Target, a helicase superfamily 3 single-stranded DNA/RNA virus domain-containing protein from Bacillota: MVNLLIGPKGTGKTQIMIDLANKAVKDCNGNVVFIKKSHQDTFNLSFDIRVICMDDYAKVTGADAYLGFIYGMLSANHDIEAVFIDGLLKHSGISSDHMPAFIEELKNISKNDNVDFYVSLSAEKDSLAGVDMTDCTLLN

Starting binder, a nanobody (VHH): QLQLVESGGGLVQAGGSMRLSCAASGSIAGSQMGWHRQAPGKQRELVAAILGDDTKYDDSVKGRFTISRDNTKNTVYLQMNSLKVEDTAVYYCARRELGIVGRNYWGQGTQVTVSS

A model of the two together, with the target as the first chain:
């Protein structure tokens, strides 16, 4: 399942993502991963959550590189059950025009590897117009 | 195999002070370090955390507890002042390695008992 949280900057999406991740790590048997741009707000995430700050991986930019990063992470740890990606448009180098194709690939990964994705986007909801919402949930 | 060993716990009277230490078997530079506590019948809760020069404290301990670290000794400290009976708990040291292959580590815990 790919879960989407979309809205303008400053609408509380990061706090919602943090709260969901902290709940998920209590409820699942596997690992929870939280991907974000910077080290800011890392203290608010449970120490049981694996935290990845993409500023530490500056050459991972664009859809193919980002998907390769996700594939590599999941290949190295089959126990990952949930992946949270906060502020995808802020750090990924993926344009809004390419977002539908990127979401489709996340749906494929989610199905094939039994991983739930939670993705927050600082954008207007109309940027989802090209997204096939089959196997997606809009959280807001 | 990073190991975390807490020490310094014990019995203390209310209003007293105590310093906990957490010795790591390897480098703690670049890691997020924290102290958590678990009181009887309660869930484990964050007490204090440190990453670089930044710190965070639970509201119940602000102004009374101070987290610090010495990277040359690979040791994290929790200075606890003005102790209250409700501070009684097992205190755990924790380390979060950031990044794609990072691991999270927990110590075995040290008991702190605050008597009235």
């Amino acid at each position: 399942m790919v879960n989407l949280l979309i809205g303008p900057k400053g609408t509380g999406k990061t706090q919602i993502m943090i709260d969901l991740a902290n709940k998920a790590v209590k409820d699942c048997n596997g690992n929870v991963v939280f991907i974000k741009k910077s080290h800011q707000d890392t203290f608010n995430l449970s120490f049981d959550i694996r935290v990845i700050c993409m500023d530490d991986y500056a050459k991972v930019t664009g859809a193919d590189a980002y998907l390769g990063f996700i594939y590599g992470m999941l290949s190295a740890n089959h126990d990952i059950e949930a992946v949270f990606i906060d502020g995808l448009l802020k750090h990924s180098g993926i344009s809004s025009d390419h977002m539908p194709a990127f979401i489709e690939e996340l749906k494929n990964i989610s199905k094939n590897d039994n991983v739930d994705f939670y993705v927050s986007l600082s954008a207007e909801k109309d940027s989802l117009a090209g997204v096939d919402m089959t196997d997606c949930t809009l959280l807001n | 195999q990073l190991q975390l060993v807490e020490s310094g716990g014990g019995l203390v009277q209310a209003g007293g002070s105590m310093r906990l230490s957490c010795a790591a078997s390897g480098s703690i530079a670049g890691s997020q370090m924290g102290w958590h506590r678990q009181a009887p019948g309660k869930q484990r809760e964050l007490v204090a955390a440190i990453l670089g020069d930044d710190t965070k404290y639970d509201d119940s301990v602000k102004g009374r507890f101070t987290i610090s670290r010495d990277n040359t000794k690979n040791t994290v400290y929790l200075q606890m002042n003005s102790l209250k009976v409700e501070d009684t708990a097992v205190y755990y040291c924790a380390r979060r390695e950031l990044g794609i292959v990072g691991r999270n580590y927990w110590g075995q815990g040290t008991q702190v008992t605050v008597s009235s």

The site centres on the target's loop residues from H39 to I49 and the strand from R50 to C53, with Y57 and the helical F69 and M73 nearby. The binder's CDR1, CDR2 and framework meet target F43 and F47, while CDR3 runs along the loop and strand. Numbering is sequential along each chain and follows no antibody scheme. Every structure and outcome here is computed, and none is measured. Each variant is built on, and compared with, the parent sequence, meaning the best design so far.

Variant 1 changes L to I at position 51, in CDR2, and ranks level with the parent sequence. Leucine rests against target F43, and isoleucine also reaches H39 and T42. Elsewhere, binder Q32 and A49 lose target F47, and binder R96 loses target V51. Gains and losses may cancel, and the edit is not kept.

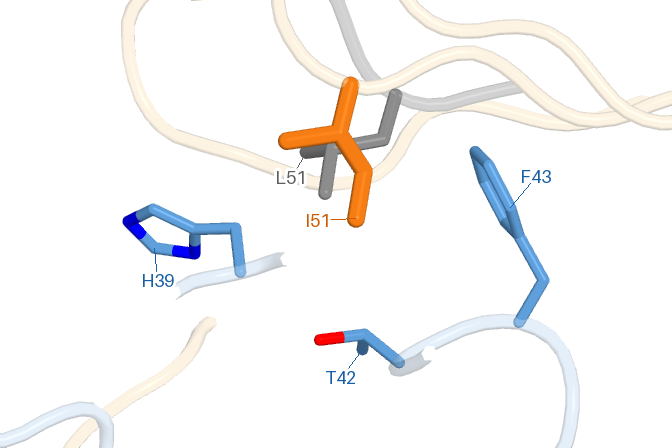
L to I at position 51, with the old side chain gray, the new one orange and target H39, T42 and F43 blue. These views use one predicted model apiece and draw its polar contacts as dashes; the text counts only contacts that most of the models share.

Variant 2 combines three CDR3 edits: A to Y at position 94, R to H at position 96 and G to N at position 99. It comes out far behind in the prediction. In the parent sequence, A94 touches target F47, R96 hydrogen-bonds to the backbone of target T42, L45, S46 and I49, and G99 pairs backbone to backbone with target V51. The variant cannot be placed reliably on the target, and no single edit can be blamed. All three are dropped.

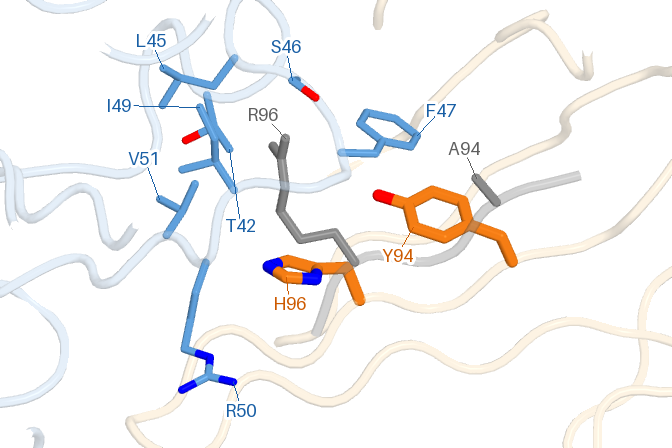
R to H at position 96 and A to Y at position 94, with target T42, L45, S46, F47, I49, R50 and V51.

Variant 3, Q to S at position 32 in CDR1, is predicted to be harmless but brings no gain. Glutamine lies against target F43 and F47, whereas the shorter serine reaches only F47. The contact with F43 seems to matter little from this position, and Q32 stays.

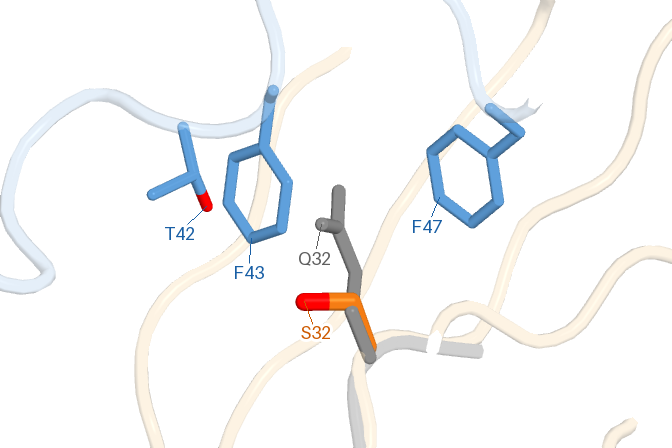
Q to S at position 32, with target T42, F43 and F47.

Variant 4 changes L to F at position 51, and the predicted effect is positive. The ring keeps leucine's contact with target F43 and adds H39, while binder Q32 gains a hydrogen bond to target T42. Isoleucine also reaches H39, but with losses elsewhere, so a flat aromatic side chain may fit these two target rings with less disturbance. This becomes the parent sequence.

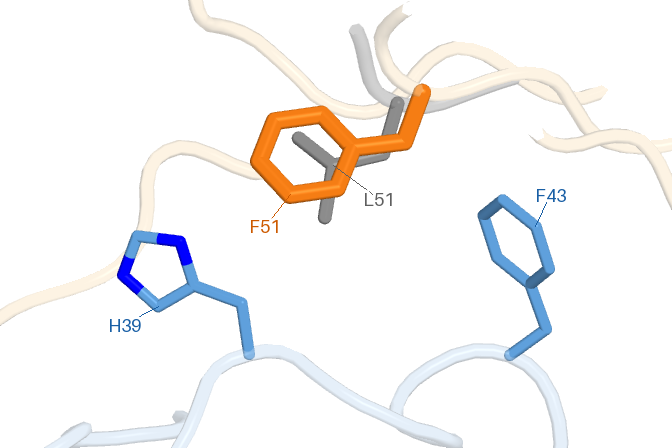
L to F at position 51, with target H39 and F43.

Variant 5, Q to E at position 32, ranks lower. Both side chains hydrogen-bond to target T42 and lie against F43 and F47, so the contacts do not explain the result. A negative charge beside aromatic rings may be costly to shield from water, at least in this sequence. The edit is set aside.

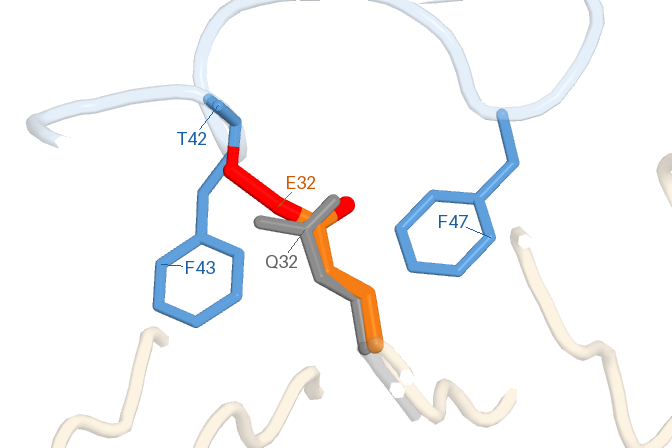
Q to E at position 32, with target T42, F43 and F47.

Variant 6 changes G to A at position 102, in CDR3, and is less likely to bind, by the model. In this comparison either residue only grazes target R50. The cause may lie in the loop's own shape, since glycine allows backbone angles that alanine disfavors. G102 is retained.

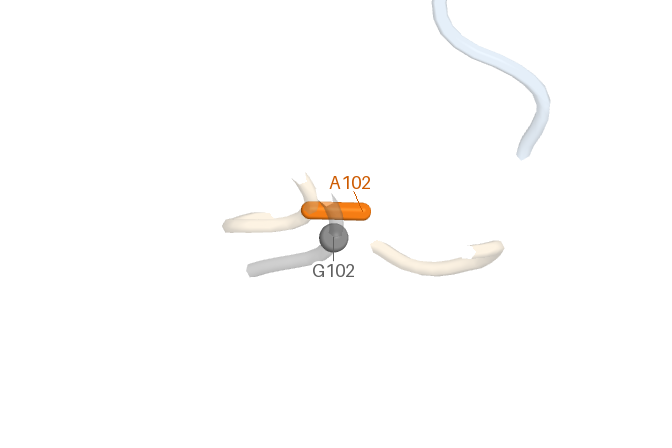
G to A at position 102, with no target residue near enough to be drawn.

Variant 7, L to F at position 98 in CDR3, comes out ahead in the prediction. Leucine touches target H39 and V51, and phenylalanine keeps both while extending to T42 and C53. The broader ring probably covers more of the surface between the target's loop and strand. F98 joins F51 in the parent sequence.

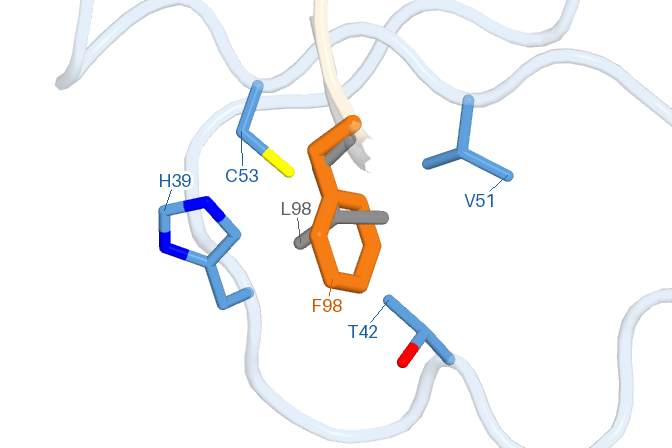
L to F at position 98, with target H39, T42, V51 and C53.

Variant 8 changes G to R at position 99, an edit predicted to be harmful. Glycine's main-chain hydrogen bond with target V51 disappears, and arginine merely brushes target R50, V51, I52 and Y57. A long side chain plausibly stops the two backbones from approaching closely. G99 stays.

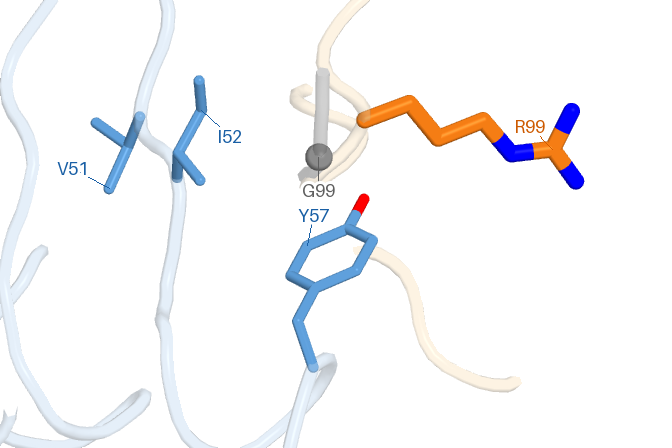
G to R at position 99, with target V51, I52 and Y57.

Variant 9, D to T at position 54 in CDR2, leaves the ranking essentially unchanged. Threonine sits against target F43 as aspartate does, although binder A49 loses touch with target F47. The negative charge appears dispensable here, but removing it offers no advantage, and the parent sequence stands.

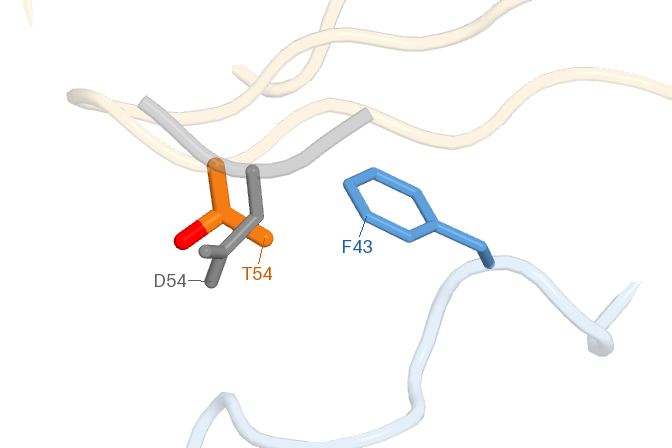
D to T at position 54, with target F43.

Variant 10 carries M to V at position 33, R to G at position 96 and I to L at position 100. The predicted effect is strongly negative, and no dependable complex emerges. In the parent sequence, M33 of CDR1 hardly meets target F47, whereas R96 bonds to the target loop. Binder I100 makes backbone hydrogen bonds to target R50 and Y57 and nestles against Y57, F69 and M73. The CDR3 edits are the likelier causes, but this variant cannot separate them, and it is discarded.

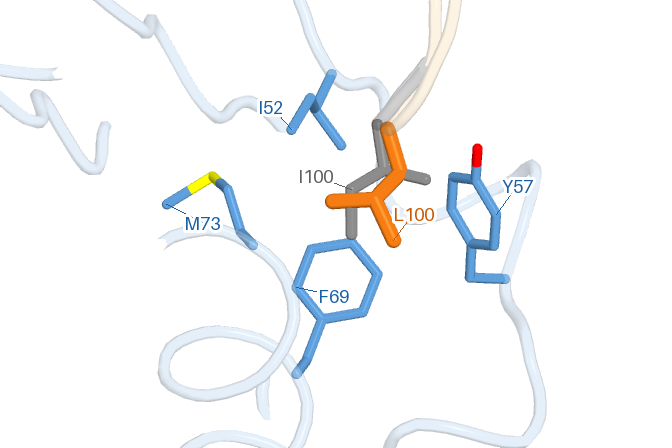
I to L at position 100, with target I52, Y57, F69 and M73.

Variant 11 makes the edit R to G at position 96 alone, and ranks far lower. Arginine's hydrogen bonds to the target backbone vanish, along with its packing against target L45 and V51, leaving only a faint contact with F47. Its guanidinium group can donate to several backbone carbonyls at once, which probably anchors the interface.

Other contacts shift too: binder F51 leaves target H39, K56 loses its bond to target N44, and I100 no longer rests on target Y57. New hydrogen bonds from binder Q32 to target F43, and from binder H36 to target S46 and F47, do not compensate. This edit alone could account for much of the fall in variant 10. R96 stays.

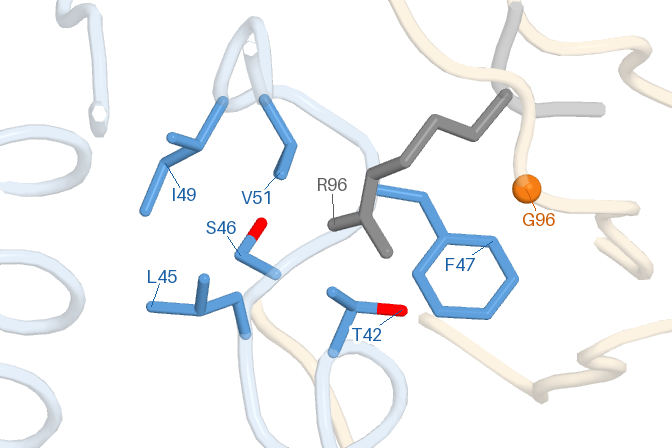
R to G at position 96, with target T42, L45, S46, F47, I49 and V51.

Variant 12 combines K to F at position 56, A to Y at position 94 and R to W at position 95, and comes out behind in the prediction. In CDR2, F56 keeps lysine's contact with target F43 but cannot replace its hydrogen bond to N44. Binder Y94 still meets target F47, and position 95 remains marginal. Binder Q32, H36 and A49 all lose F47, perhaps because added bulk displaces it. The edits are not separated, and none is kept.

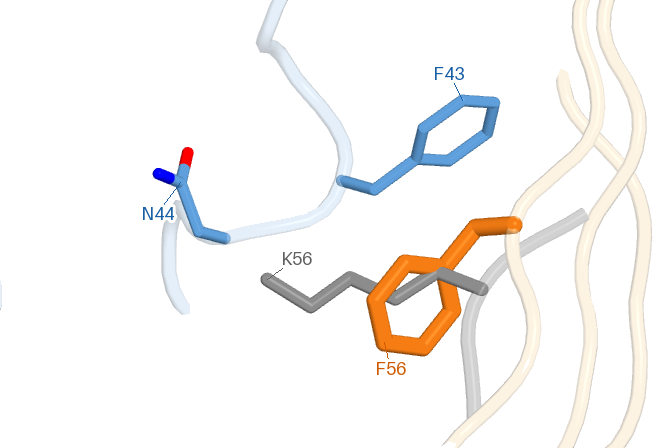
K to F at position 56, with target F43 and N44.

Variant 13 brings together Q to E at position 32, V to L at position 101 and N to S at position 104. It is more likely to bind, by the model. E32 keeps glutamine's contacts, and L101 skims target R50, where valine has no steady contact. S104, in CDR3, retains the hydrogen bond to the backbone of target F47 but gives up packing against it. Both binder positions 104 and 96 lose their bonds to the backbone of target I49.

These contacts do not explain the gain. Since E32 alone ranks lower in variant 5, the benefit may come from the other edits or from the changed context. All three enter the parent sequence.

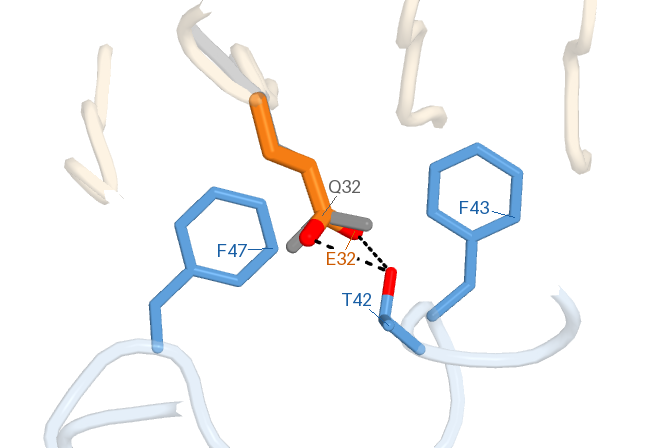
Q to E at position 32, with target T42, F43 and F47.

Variant 14, R to N at position 96, is predicted to be very harmful. Asparagine still touches target F47 but loses the backbone bonds to T42, L45 and S46 and the packing against L45 and V51. Binder F98 also slips off target C53. Asparagine can donate hydrogen bonds, so it seems to lack the necessary reach or charge. The edit is dropped.

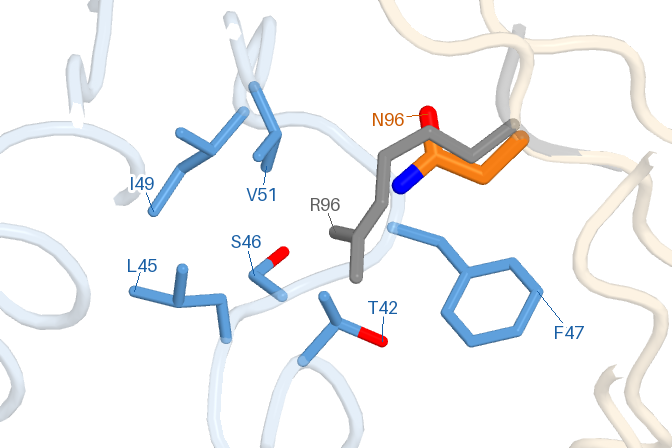
R to N at position 96, with target T42, L45, S46, F47, I49 and V51.

Variant 15 changes I to Y at position 50, in CDR2, and the predicted effect is neutral. Each residue has only a glancing contact with target F43, which suggests that the side chain points away from the interface. The binder keeps I50.

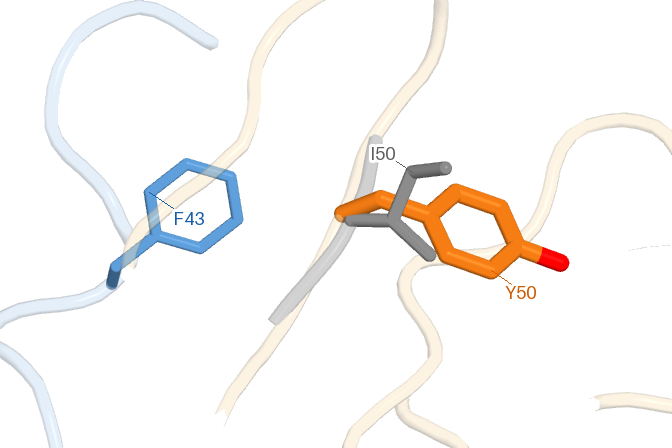
I to Y at position 50, with target F43.

Variant 16 has A to P at position 49, A to E at position 94 and R to Q at position 96. It ranks far lower, with no trustworthy placement on the target. In the parent sequence both alanines lie against target F47, and A49 also meets target F43. Proline could distort the binder's backbone, glutamate could put a charge against the ring, and glutamine lacks arginine's reach. Their shares are unknown, and the parent sequence stands.

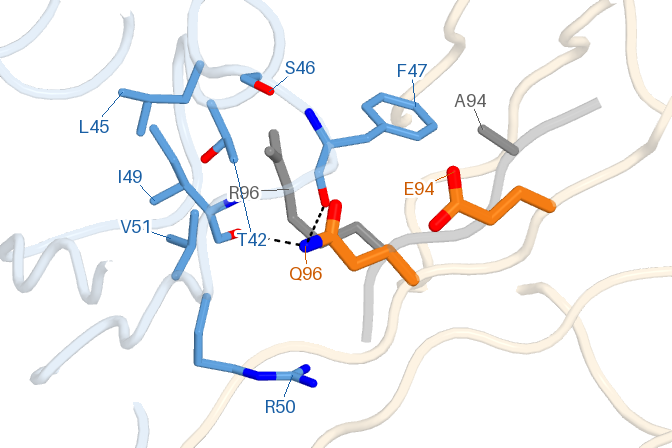
R to Q at position 96 and A to E at position 94, with target T42, L45, S46, F47, I49, R50 and V51.

Variant 17, R to W at position 96, is far less likely to bind, by the model. No reliable complex is found. Tryptophan is large, but its rigid, uncharged ring presumably cannot reproduce arginine's bonds to the backbone of target T42, L45 and S46. R96 is retained.

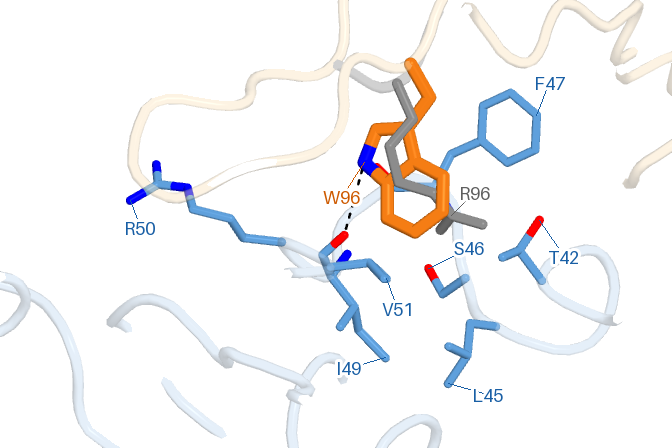
R to W at position 96, with target T42, L45, S46, F47, I49, R50 and V51.

Variant 18 changes F to L at position 98 and comes out behind in the prediction. Leucine holds target H39 and V51 but gives up T42 and C53. Binder R96 regains its bond to target I49 yet stops resting against L45, and binder D54 loses target F43. The result agrees with variant 7, and F98 stays.

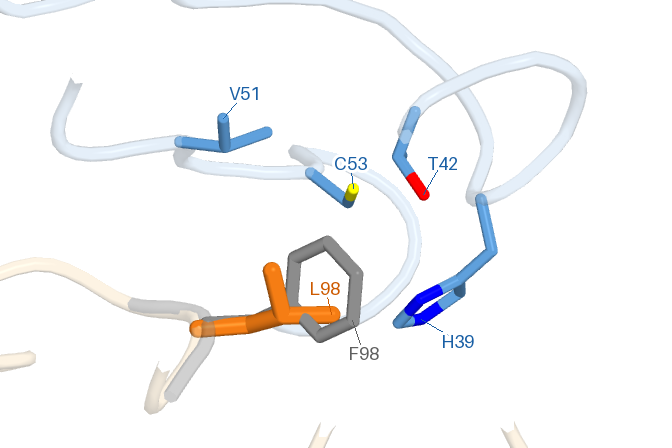
F to L at position 98, with target H39, T42, V51 and C53.

The best design overall is variant 13, which carries E32, F51, F98, L101 and S104. It ranks far higher than the start, and its interface is predicted with confidence.

Final sequence: QLQLVESGGGLVQAGGSMRLSCAASGSIAGSEMGWHRQAPGKQRELVAAIFGDDTKYDDSVKGRFTISRDNTKNTVYLQMNSLKVEDTAVYYCARREFGILGRSYWGQGTQVTVSS

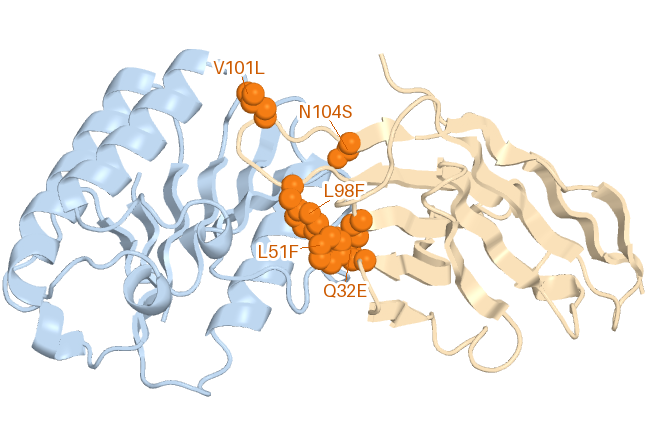
The whole final complex, with the target pale blue, the binder pale orange and the side chains that differ from the start as orange spheres.

Against this target, the predictions favor above all an arginine at binder position 96, bonding to the backbone of target T42, L45 and S46. They prefer phenylalanine to leucine at position 51, against target H39 and F43, and at position 98, across target H39, T42, V51 and C53. Glycine is favored at 99, where the backbone pairs with target V51, and at 102.

The favored design also surrounds target F47 with binder H36, A49, A94 and W106, bonds K56 to target N44, and lays the hydrophobic I100 against target F69 and M73, although no single edit tests these positions. E32, L101 and S104 are supported only as a set, while positions 50 and 54 tolerate the edits tried. The predictions argue against replacing R96, adding side chains at 99 or 102 and, less certainly, crowding target F47 with bulky or charged residues at 94.